The target is the curli production assembly/transport component CsgE from Caballeronia.

Target sequence: MENSFVHKGFTVSMNAVRNDADPERVRFDVTVAIEDISTGQFLLNETRPAEAQDKEQMTAERALNLSAREARNLIDGGHTA

Starting antibody Fv, with VH and VL each numbered sequentially: VH: QVQLVQSGAEVKKPGSSVKVSCKASGGSISFQIISWVRQAPGQGLEWMGWIIPFYGKTNYAQKFQGRVIITADESSNTAYMELNSLKSEDTAVYYCAKNGPRDDDDEDSPLLLQLAIWGQGTMVTVSS VL: DIVLTQTPLSLPVSLGDQASISCRSSQSLLTSNGNNALHWYLQKPGQSPKLLIYKASTRFSGVPDRFSGSGSGTDFTLKISRVEAEDLGVYFCSQALRNYIITFGAGTKLELK

Structure prediction before any mutation:
């Protein structure tokens, strides 16, 4: 499952792929690419597991939504109290 | 506001290692870019590398690649810089610094790594 | 790496003088959206560096308006309209345009004649 958006001068592109390595858990690996539109440089282009801090089971849609929030947080960096 | 407080001065022998801490208060470092910059006595500023704590993503200056390890502990809100195989020319003040805030309505203002918040510095002296 | 060359390395002044400090980049720092990725810092004696100006011309919070930055592409200037005693110290330019690698100029020491 893929999603992309523009946030404050960055293109954020995400791809969530199901990881079946643990048959007891549904997990997703999310590739997150954050590209500065003005320079064409990648701040981030990494694959990492989508991790829930609660007991809910992970879905592709939830993995993308969490990763999107994390990416916005990084890009917003100086506005967190 | 965010404040960065570093560990105390250290005296080291050549060939040893040093690990300097940088504890943040007033805000989380998880989604910040934390840089390490050093300054030898009477000299200019030299960037060593940075970390994005949440992602564990690091970027190192080529000069320090293989000798520097930058880490972070989100639970203690602390970044670390470890420099290995110390030489006398590594005698310097070591600073941590955090990227500045972005303007809320600047849609074309990328993270350009302006270093807005600096720690007080940590003197590391390497002598035999 | 992008090399930043600062001139002069030492700038003797009297209080009340106008001061001008140059930073030249080995590559253009102009981004496709018209921003210049060049920042200025002041390090006063015995202190950590402090951010003065980012994106070539934007004053950081709390910086007096006697400080101004200008320039584009490869040539940048920091001006102080009337030097005060608290302005003495070493001025550094910096950039991180390519691969988010930070480089600094060698510094310009603003000092009394």
């Amino acid at each position: 499952m893929e999603n992309s958006f523009v946030h404050k001068g960055f293109t954020v592109s995400m791809n969530a792929v199901r990881n079946d390595a643990d048959p007891e858990r549904v997990r997703f690996d999310v590739t997150v690419a954050i590209e500065d539109i003005s320079t064409g440089q990648f701040l981030l282009n990494e694959t990492r597991p989508a991790e829930a801090q609660d007991k809910e089971q992970m879905t592709a849609e939830r993995a993308l939504n969490l990763s999107a929030r994390e990416a916005r947080n990084l890009i917003d960096g100086g506005h967190t109290a | 506001q965010v404040q960065l407080v570093q560990s105390g001065a250290e005296v080291k022998k050549p060939g040893s290692s040093v690990k300097v801490s940088c504890k943040a208060s007033g805000g989380s470092i998880s989604f910040q870019i934390i840089s390490w910059v050093r300054q030898a006595p009477g000299q200019g500023l030299e960037w060593m590398g940075w970390i994005i704590p949440f992602y564990g993503k690091t970027n190192y200056a080529q000069k320090f690649q293989g000798r520097v390890i930058i880490t972070a502990d989100e639970s203690s809100n602390t970044a670390y810089m470890e420099l290995n195989s110390l030489k006398s020319e590594d005698t310097a003040v070591y600073y941590c610094a955090k990227n500045g805030p972005r303007d809320d309505d600047d849609e074309d203002s990328p993270l350009l790594l302006q270093l807005a918040i600096w720690g007080q510095g940590t003197m590391v002296t390497v002598s035999s | 790496d992008i090399v930043l060359t600062q001139t002069p390395l030492s700038l003797p002044v009297s209080l009340g003088d106008q001061a001008s400090i140059s930073c030249r980049s080995s590559q253009s720092l102009l981004t496709s959206n018209g921003n210049n990725a060049l920042h200025w810092y002041l390090q006063k004696p015995g202190q950590s560096p402090k951010l003065l100006i980012y994106k070539a011309s934007t004053r950081f919070s709390g910086v007096p308006d006697r400080f101004s930055g200008s320039g584009s592409g490869t040539d940048f200037t920091l001006k102080i309209s009337r030097v005060e005693a608290e302005d003495l110290g070493v001025y550094f330019c910096s950039q991180a345009l390519r691969n988010y690698i930070i480089t600094f100029g060698a510094g310009t020491k603003l000092e009394l004649k």

Nothing here comes from a binding experiment; every structure and outcome is a prediction.

The first mutant combines VH I33T and VH R102Y. VH I33 grazes target L43 and L74, while VH R102 lies against target K8 and I75 and hydrogen-bonds to their backbones. In short, binding is likely to be far worse. No reliable complex emerges, so contacts cannot explain the drop, although tyrosine may be unable to reproduce arginine's hydrogen bonds. The starting design stays.

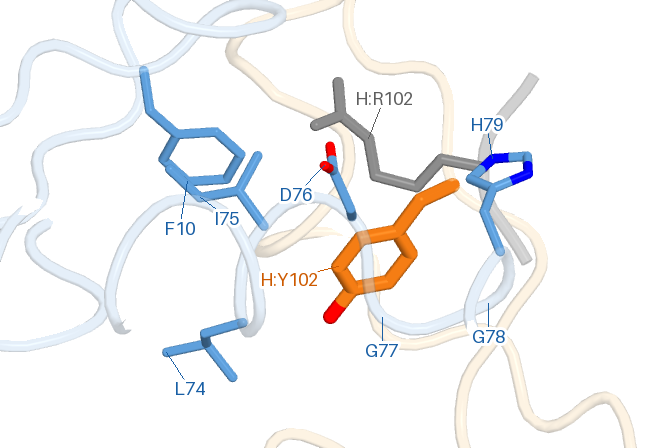
VH R102Y laid onto the earlier pose near target I75 and D76, with the old side chain gray, the new one orange and target residues blue. Throughout, dashed lines are the polar contacts of just the one model drawn; the text follows the consensus of the predictions, so the two can differ.

Next come VH G27L and VH D104A. The glycine has no stable target contact, and the aspartate only brushes target K8. For this mutant, predicted affinity declines sharply, and both mutations are dropped. The pose is uncertain, and such sparse original contacts do not account for the loss; altered loop shape is one possibility.

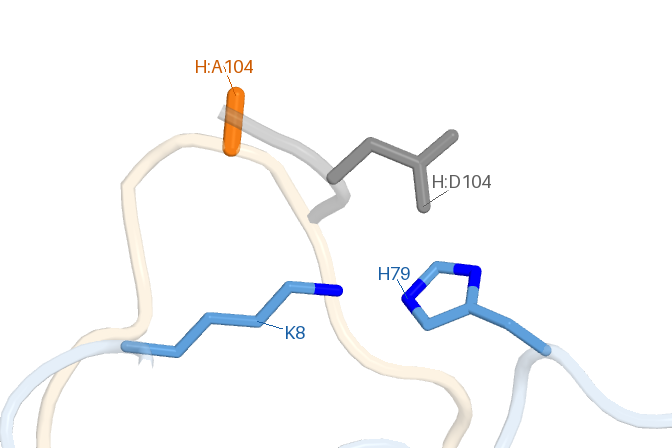
VH D104A laid onto the earlier pose, with target K8 and H79.

Now take VH D108E with VL Y100L. The aspartate lightly touches target G9, and the tyrosine rests against target Q41, F42 and L43. This mutant should bind less tightly than the best design so far, and is set aside. The glutamate makes no lasting contact, the leucine keeps only target L43, and VH R102 loses its packing against target I75. Leucine probably covers too little of a patch suited to a flat ring.

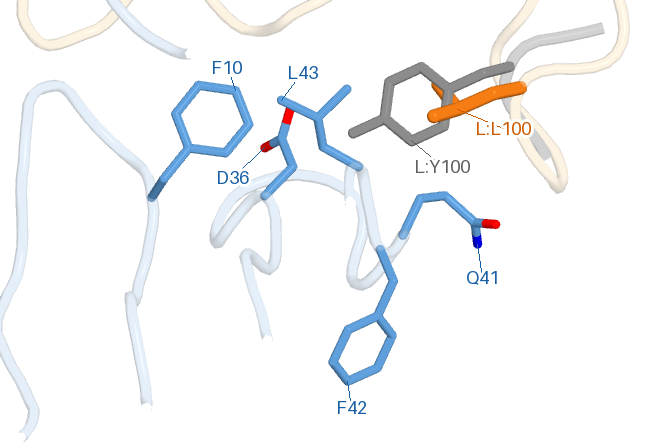
VL Y100L beside target Q41, F42 and L43.

VL S32H and VL L97T replace a serine lying against target S38 and a leucine skimming target T39 and Q41. Given these mutations, binding is expected to roughly equal that of the best design so far, which stays unchanged. Both positions lose contact, while VH L112 gains target L43 and VL Y100 gains target F10. The mutated sites seem peripheral.

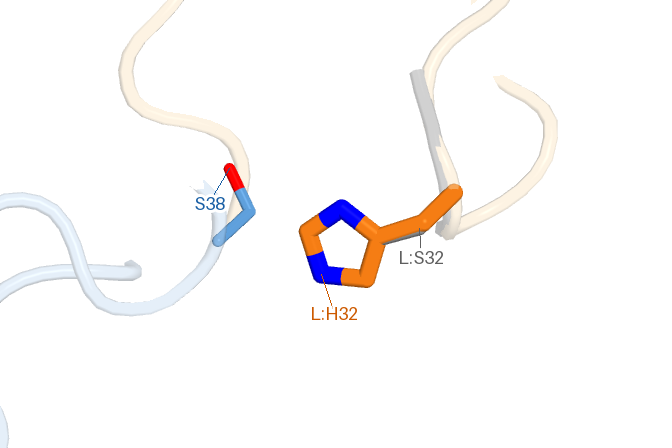
VL S32H near target S38, with the old binder laid onto the new pose.

Consider VH K57L with VH L111V. The lysine sits against target L44 and forms a salt bridge with target E46; the original leucine has no consistent contact. This mutant is predicted to be strongly affinity-lowering and is discarded. It cannot be placed reliably on the target. Losing the charge pair may matter, but so may the change in CDR-H3.

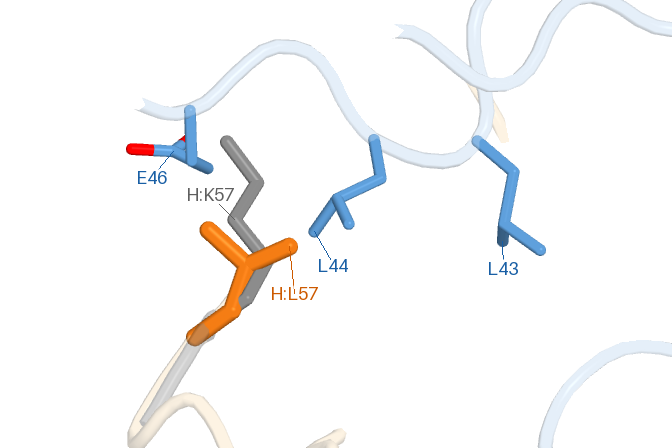
VH K57L laid onto the earlier pose, with target L43, L44 and E46.

VH I52G is paired with VL L97V. The isoleucine, in CDR-H2, nestles against target L43 and L74, while the leucine grazes target T39 and Q41. Built into the best design so far, the pair loosens predicted binding and is not kept. The antibody adopts a different pose, with the glycine just reaching target A21 and the valine disengaged. Since threonine at VL 97 appears tolerated, the likelier cause is removal of a hydrophobic anchor at VH 52.

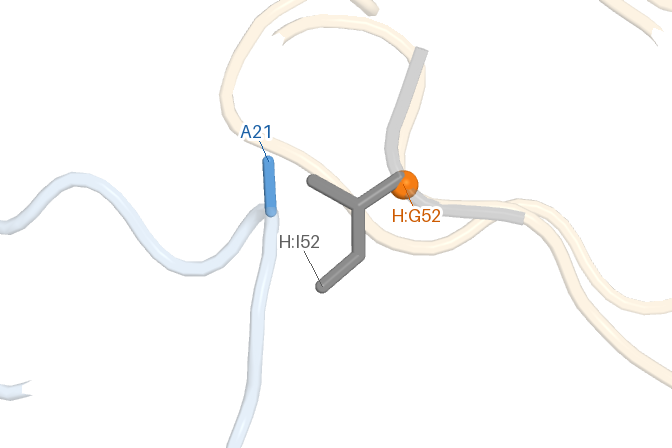
VH I52G near target A21, with the old binder laid onto the new pose.

VH Y55A and VH D106G replace a tyrosine contacting target L44, R48 and L74 and an aspartate brushing target K8. The short version is likely much worse binding, so neither is retained. There is no dependable pose to inspect. Alanine plausibly leaves the ring's space empty, and glycine may also make CDR-H3 more flexible.

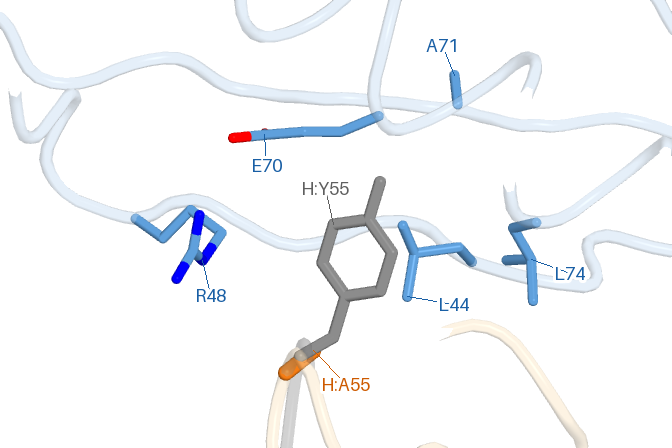
VH Y55A laid onto the earlier pose, with target L44, R48 and L74.

VH D103S and VL N33Y alter two residues with no regular target contact. Here predicted affinity improves, and the mutant becomes the best design so far. The serine lightly touches target K8, the new tyrosine settles against target G9, and VL Y100 gains a hydrogen bond to the backbone of target Q41. Glycine leaves backbone accessible to a ring, which may explain the gain, though neither mutation is tested alone.

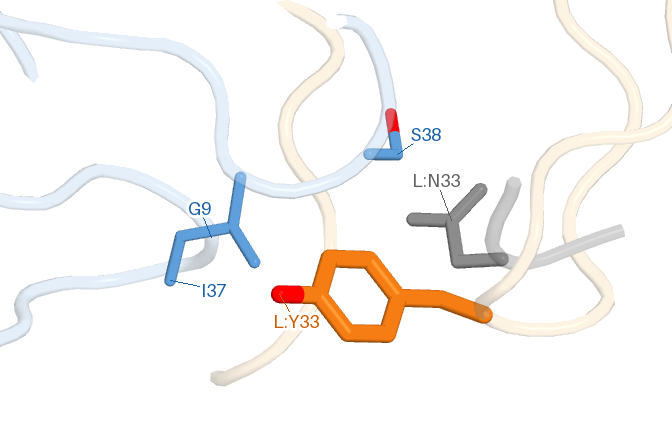
VL N33Y with target G9, I37 and S38.

Onto this background go VL A37L and VL Y100F. The alanine has no stable contact; the tyrosine now covers target F10, Q41, F42 and L43 and makes that backbone hydrogen bond. The mutant is expected to bind more tightly than the best design so far, and both mutations carry forward. Phenylalanine keeps the packing without the hydrogen bond, suggesting that the ring matters more than the hydroxyl. The leucine stays off the target but could help indirectly, as nearby VL Y33 now reaches target I37.

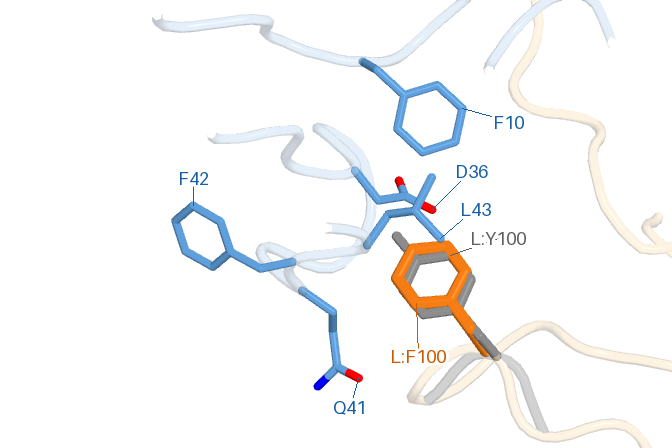
VL Y100F with target F10, Q41, F42 and L43.

VH N99Y and VH E107Y change residues that skim target G77 and K8, respectively. With these mutations, binding is expected to about match the best design so far, and neither is adopted. VH Y99 lies against target G77 and hydrogen-bonds to the backbone of target L74, while VH Y107 leans on target K8. The added contacts bring no clear benefit, and the pose does not reveal why.

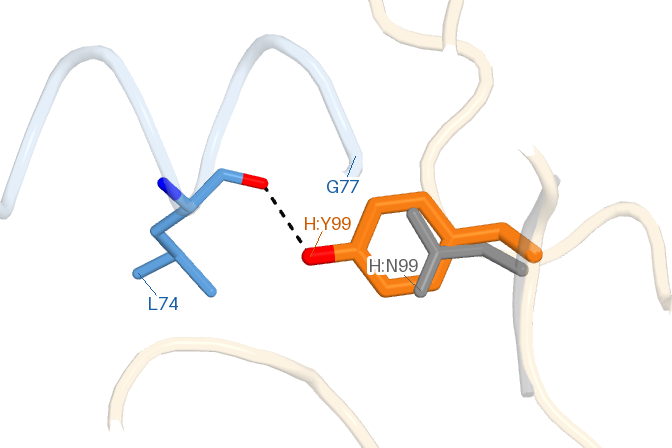
VH N99Y with target L74 and G77.

Next, VH N99F accompanies VL F100P. The asparagine grazes target G77, and the original phenylalanine spans target F10, Q41, F42 and L43. The prediction classes this mutant as affinity-lowering, and it is dropped. Neither new residue holds a contact, and VH R102 lets go of target K8 and D76. Loss of the aromatic ring at VL 100 is a likely cause, perhaps compounded by proline's backbone constraint.

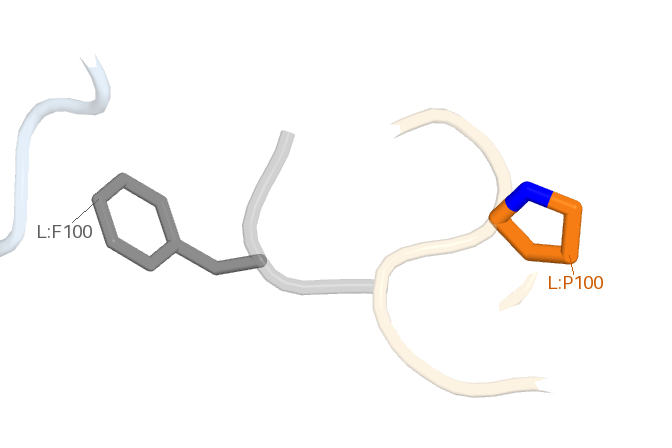
VL F100P with the old binder laid onto the new pose and no target residue close enough to draw.

VH F31R and VH L111W replace a phenylalanine resting on the target helix at E70, N73 and L74 and a leucine brushing target F10. Introduced into the best design so far, they greatly weaken modelled binding and are left out. No trustworthy pose results. Arginine may suit target L74 poorly despite the nearby glutamate, or tryptophan may crowd CDR-H3.

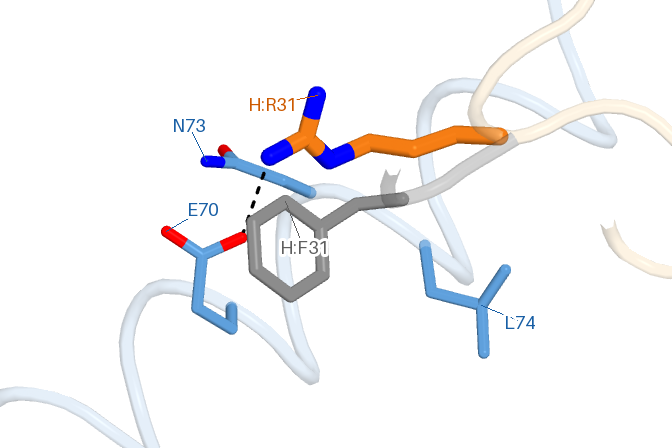
VH F31R with target E70, N73 and L74.

Now pair VH N99T with VH R102W. The asparagine skims target G77; the arginine lies along target K8 and D76 and shares a backbone-to-backbone hydrogen bond with the latter. In brief, worse binding is predicted, and the pair is rejected. Threonine keeps the faint contact, but tryptophan only grazes target K8, I75 and D76. As with tyrosine earlier, a rigid ring may fit here less well than flexible arginine.

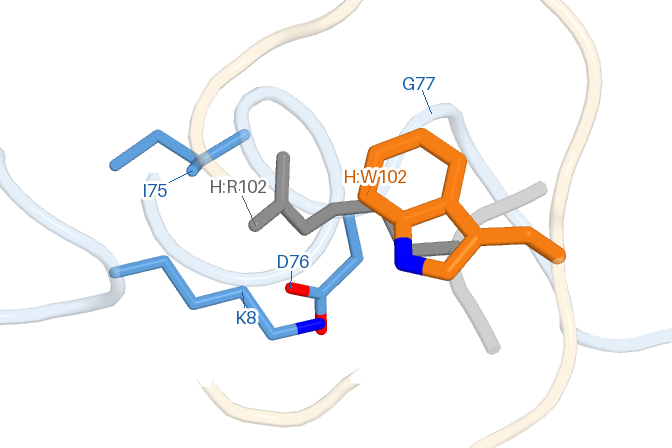
VH R102W with target K8, I75 and D76.

VH S109R and VH L112N change a serine lightly touching target K8 and a leucine tucked against target F10, L43 and I75. For this mutant, computed affinity holds about steady, so the best design so far stands. Asparagine gives up the hydrophobic contacts, while the new arginine meets target F10 and forms a salt bridge with target D36. VH R102 also shifts from target K8 and D76 to H79. Gains and losses may cancel.

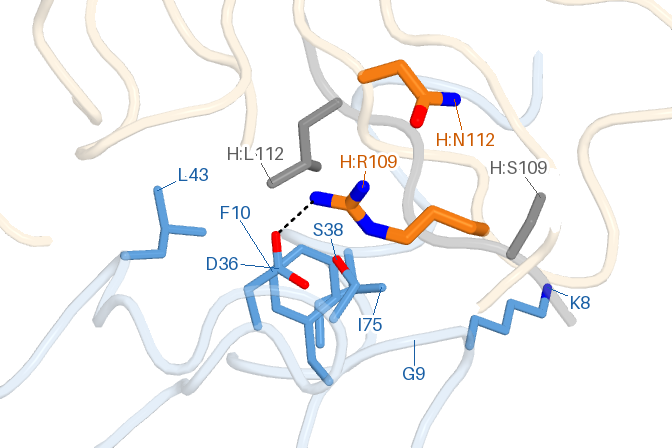
VH S109R and VH L112N with target F10, D36, L43 and I75.

Take VH Q32F with VH Y55W. The glutamine brushes target L74, G77 and G78, and the tyrosine contacts target L44 and R48. This mutant is predicted to bind more tightly than the best design so far and takes its place. Phenylalanine settles on target G78, while tryptophan keeps the tyrosine's partners and adds target V32, E46, E70 and L74. The larger ring probably fills the space between strand and helix more completely, although either mutation could supply the gain.

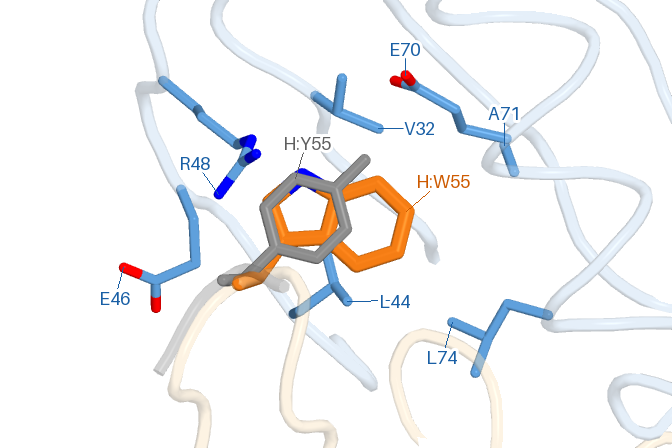
VH Y55W among target V32, L44, E46, R48, E70 and L74.

VH F31G and VL F100L replace one ring on target E70, N73 and L74 and another on target F10, Q41, F42 and L43. Given this pair, binding is expected to fall short of the best design so far, and neither is kept. The glycine makes a backbone hydrogen bond with target G78 but loses the helix packing, and leucine again retains only target L43. Reduced aromatic coverage at either site could explain the decline.

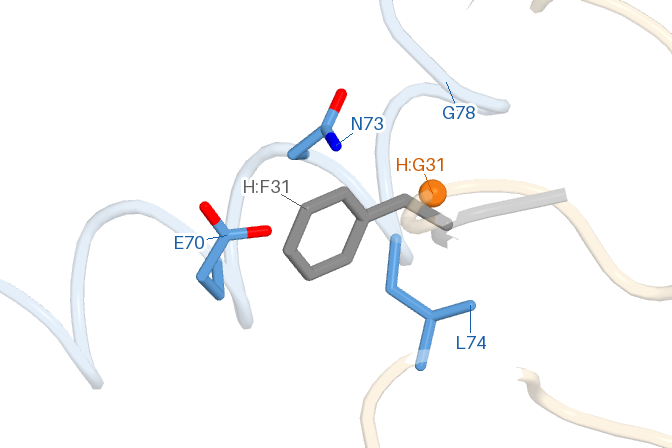
VH F31G with target E70, N73, L74 and G78.

The overall best design carries VH Q32F, Y55W and D103S with VL N33Y, A37L and Y100F. It is predicted to bind far better than the start, with a confidently modelled interface.

Final design: VH: QVQLVQSGAEVKKPGSSVKVSCKASGGSISFFIISWVRQAPGQGLEWMGWIIPFWGKTNYAQKFQGRVIITADESSNTAYMELNSLKSEDTAVYYCAKNGPRSDDDEDSPLLLQLAIWGQGTMVTVSS VL: DIVLTQTPLSLPVSLGDQASISCRSSQSLLTSYGNNLLHWYLQKPGQSPKLLIYKASTRFSGVPDRFSGSGSGTDFTLKISRVEAEDLGVYFCSQALRNFIITFGAGTKLELK

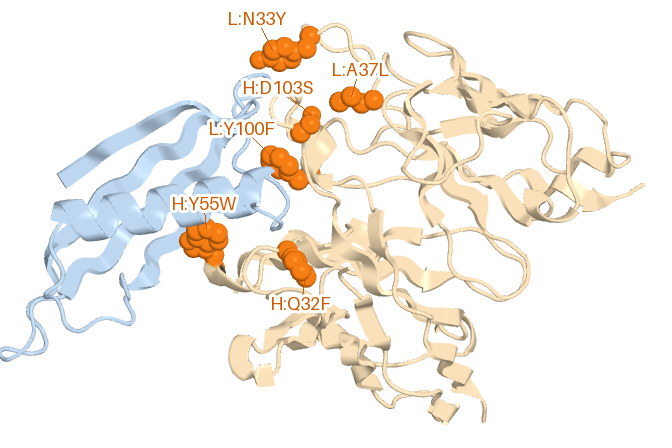
The final complex, with the target pale blue, the binder pale orange and side chains that differ from the start as orange spheres.

The predictions favor broad aromatic and hydrophobic coverage of this target, though paired mutations leave each residue's role an inference. Around target L74, they favor phenylalanine at VH 31 on the helix, isoleucine at VH 52 reaching across to target L43, and tryptophan at VH 55 between helix and strand. VH F54 and F32 extend that surface. The patch at target F10 and Q41 to L43 prefers a ring at VL 100, with no need for a hydroxyl.

At the polar margins, they favor arginine at VH 102 beside target K8 and D76, and keeping VH D104, which forms a salt bridge with target K8 in the final model. VH K57 also appears worth keeping, although it ends up against target L44 without its original salt bridge. The changes to avoid are shrinking the hydrophobic anchors, putting leucine or proline at VL 100, and placing a ring at VH 102.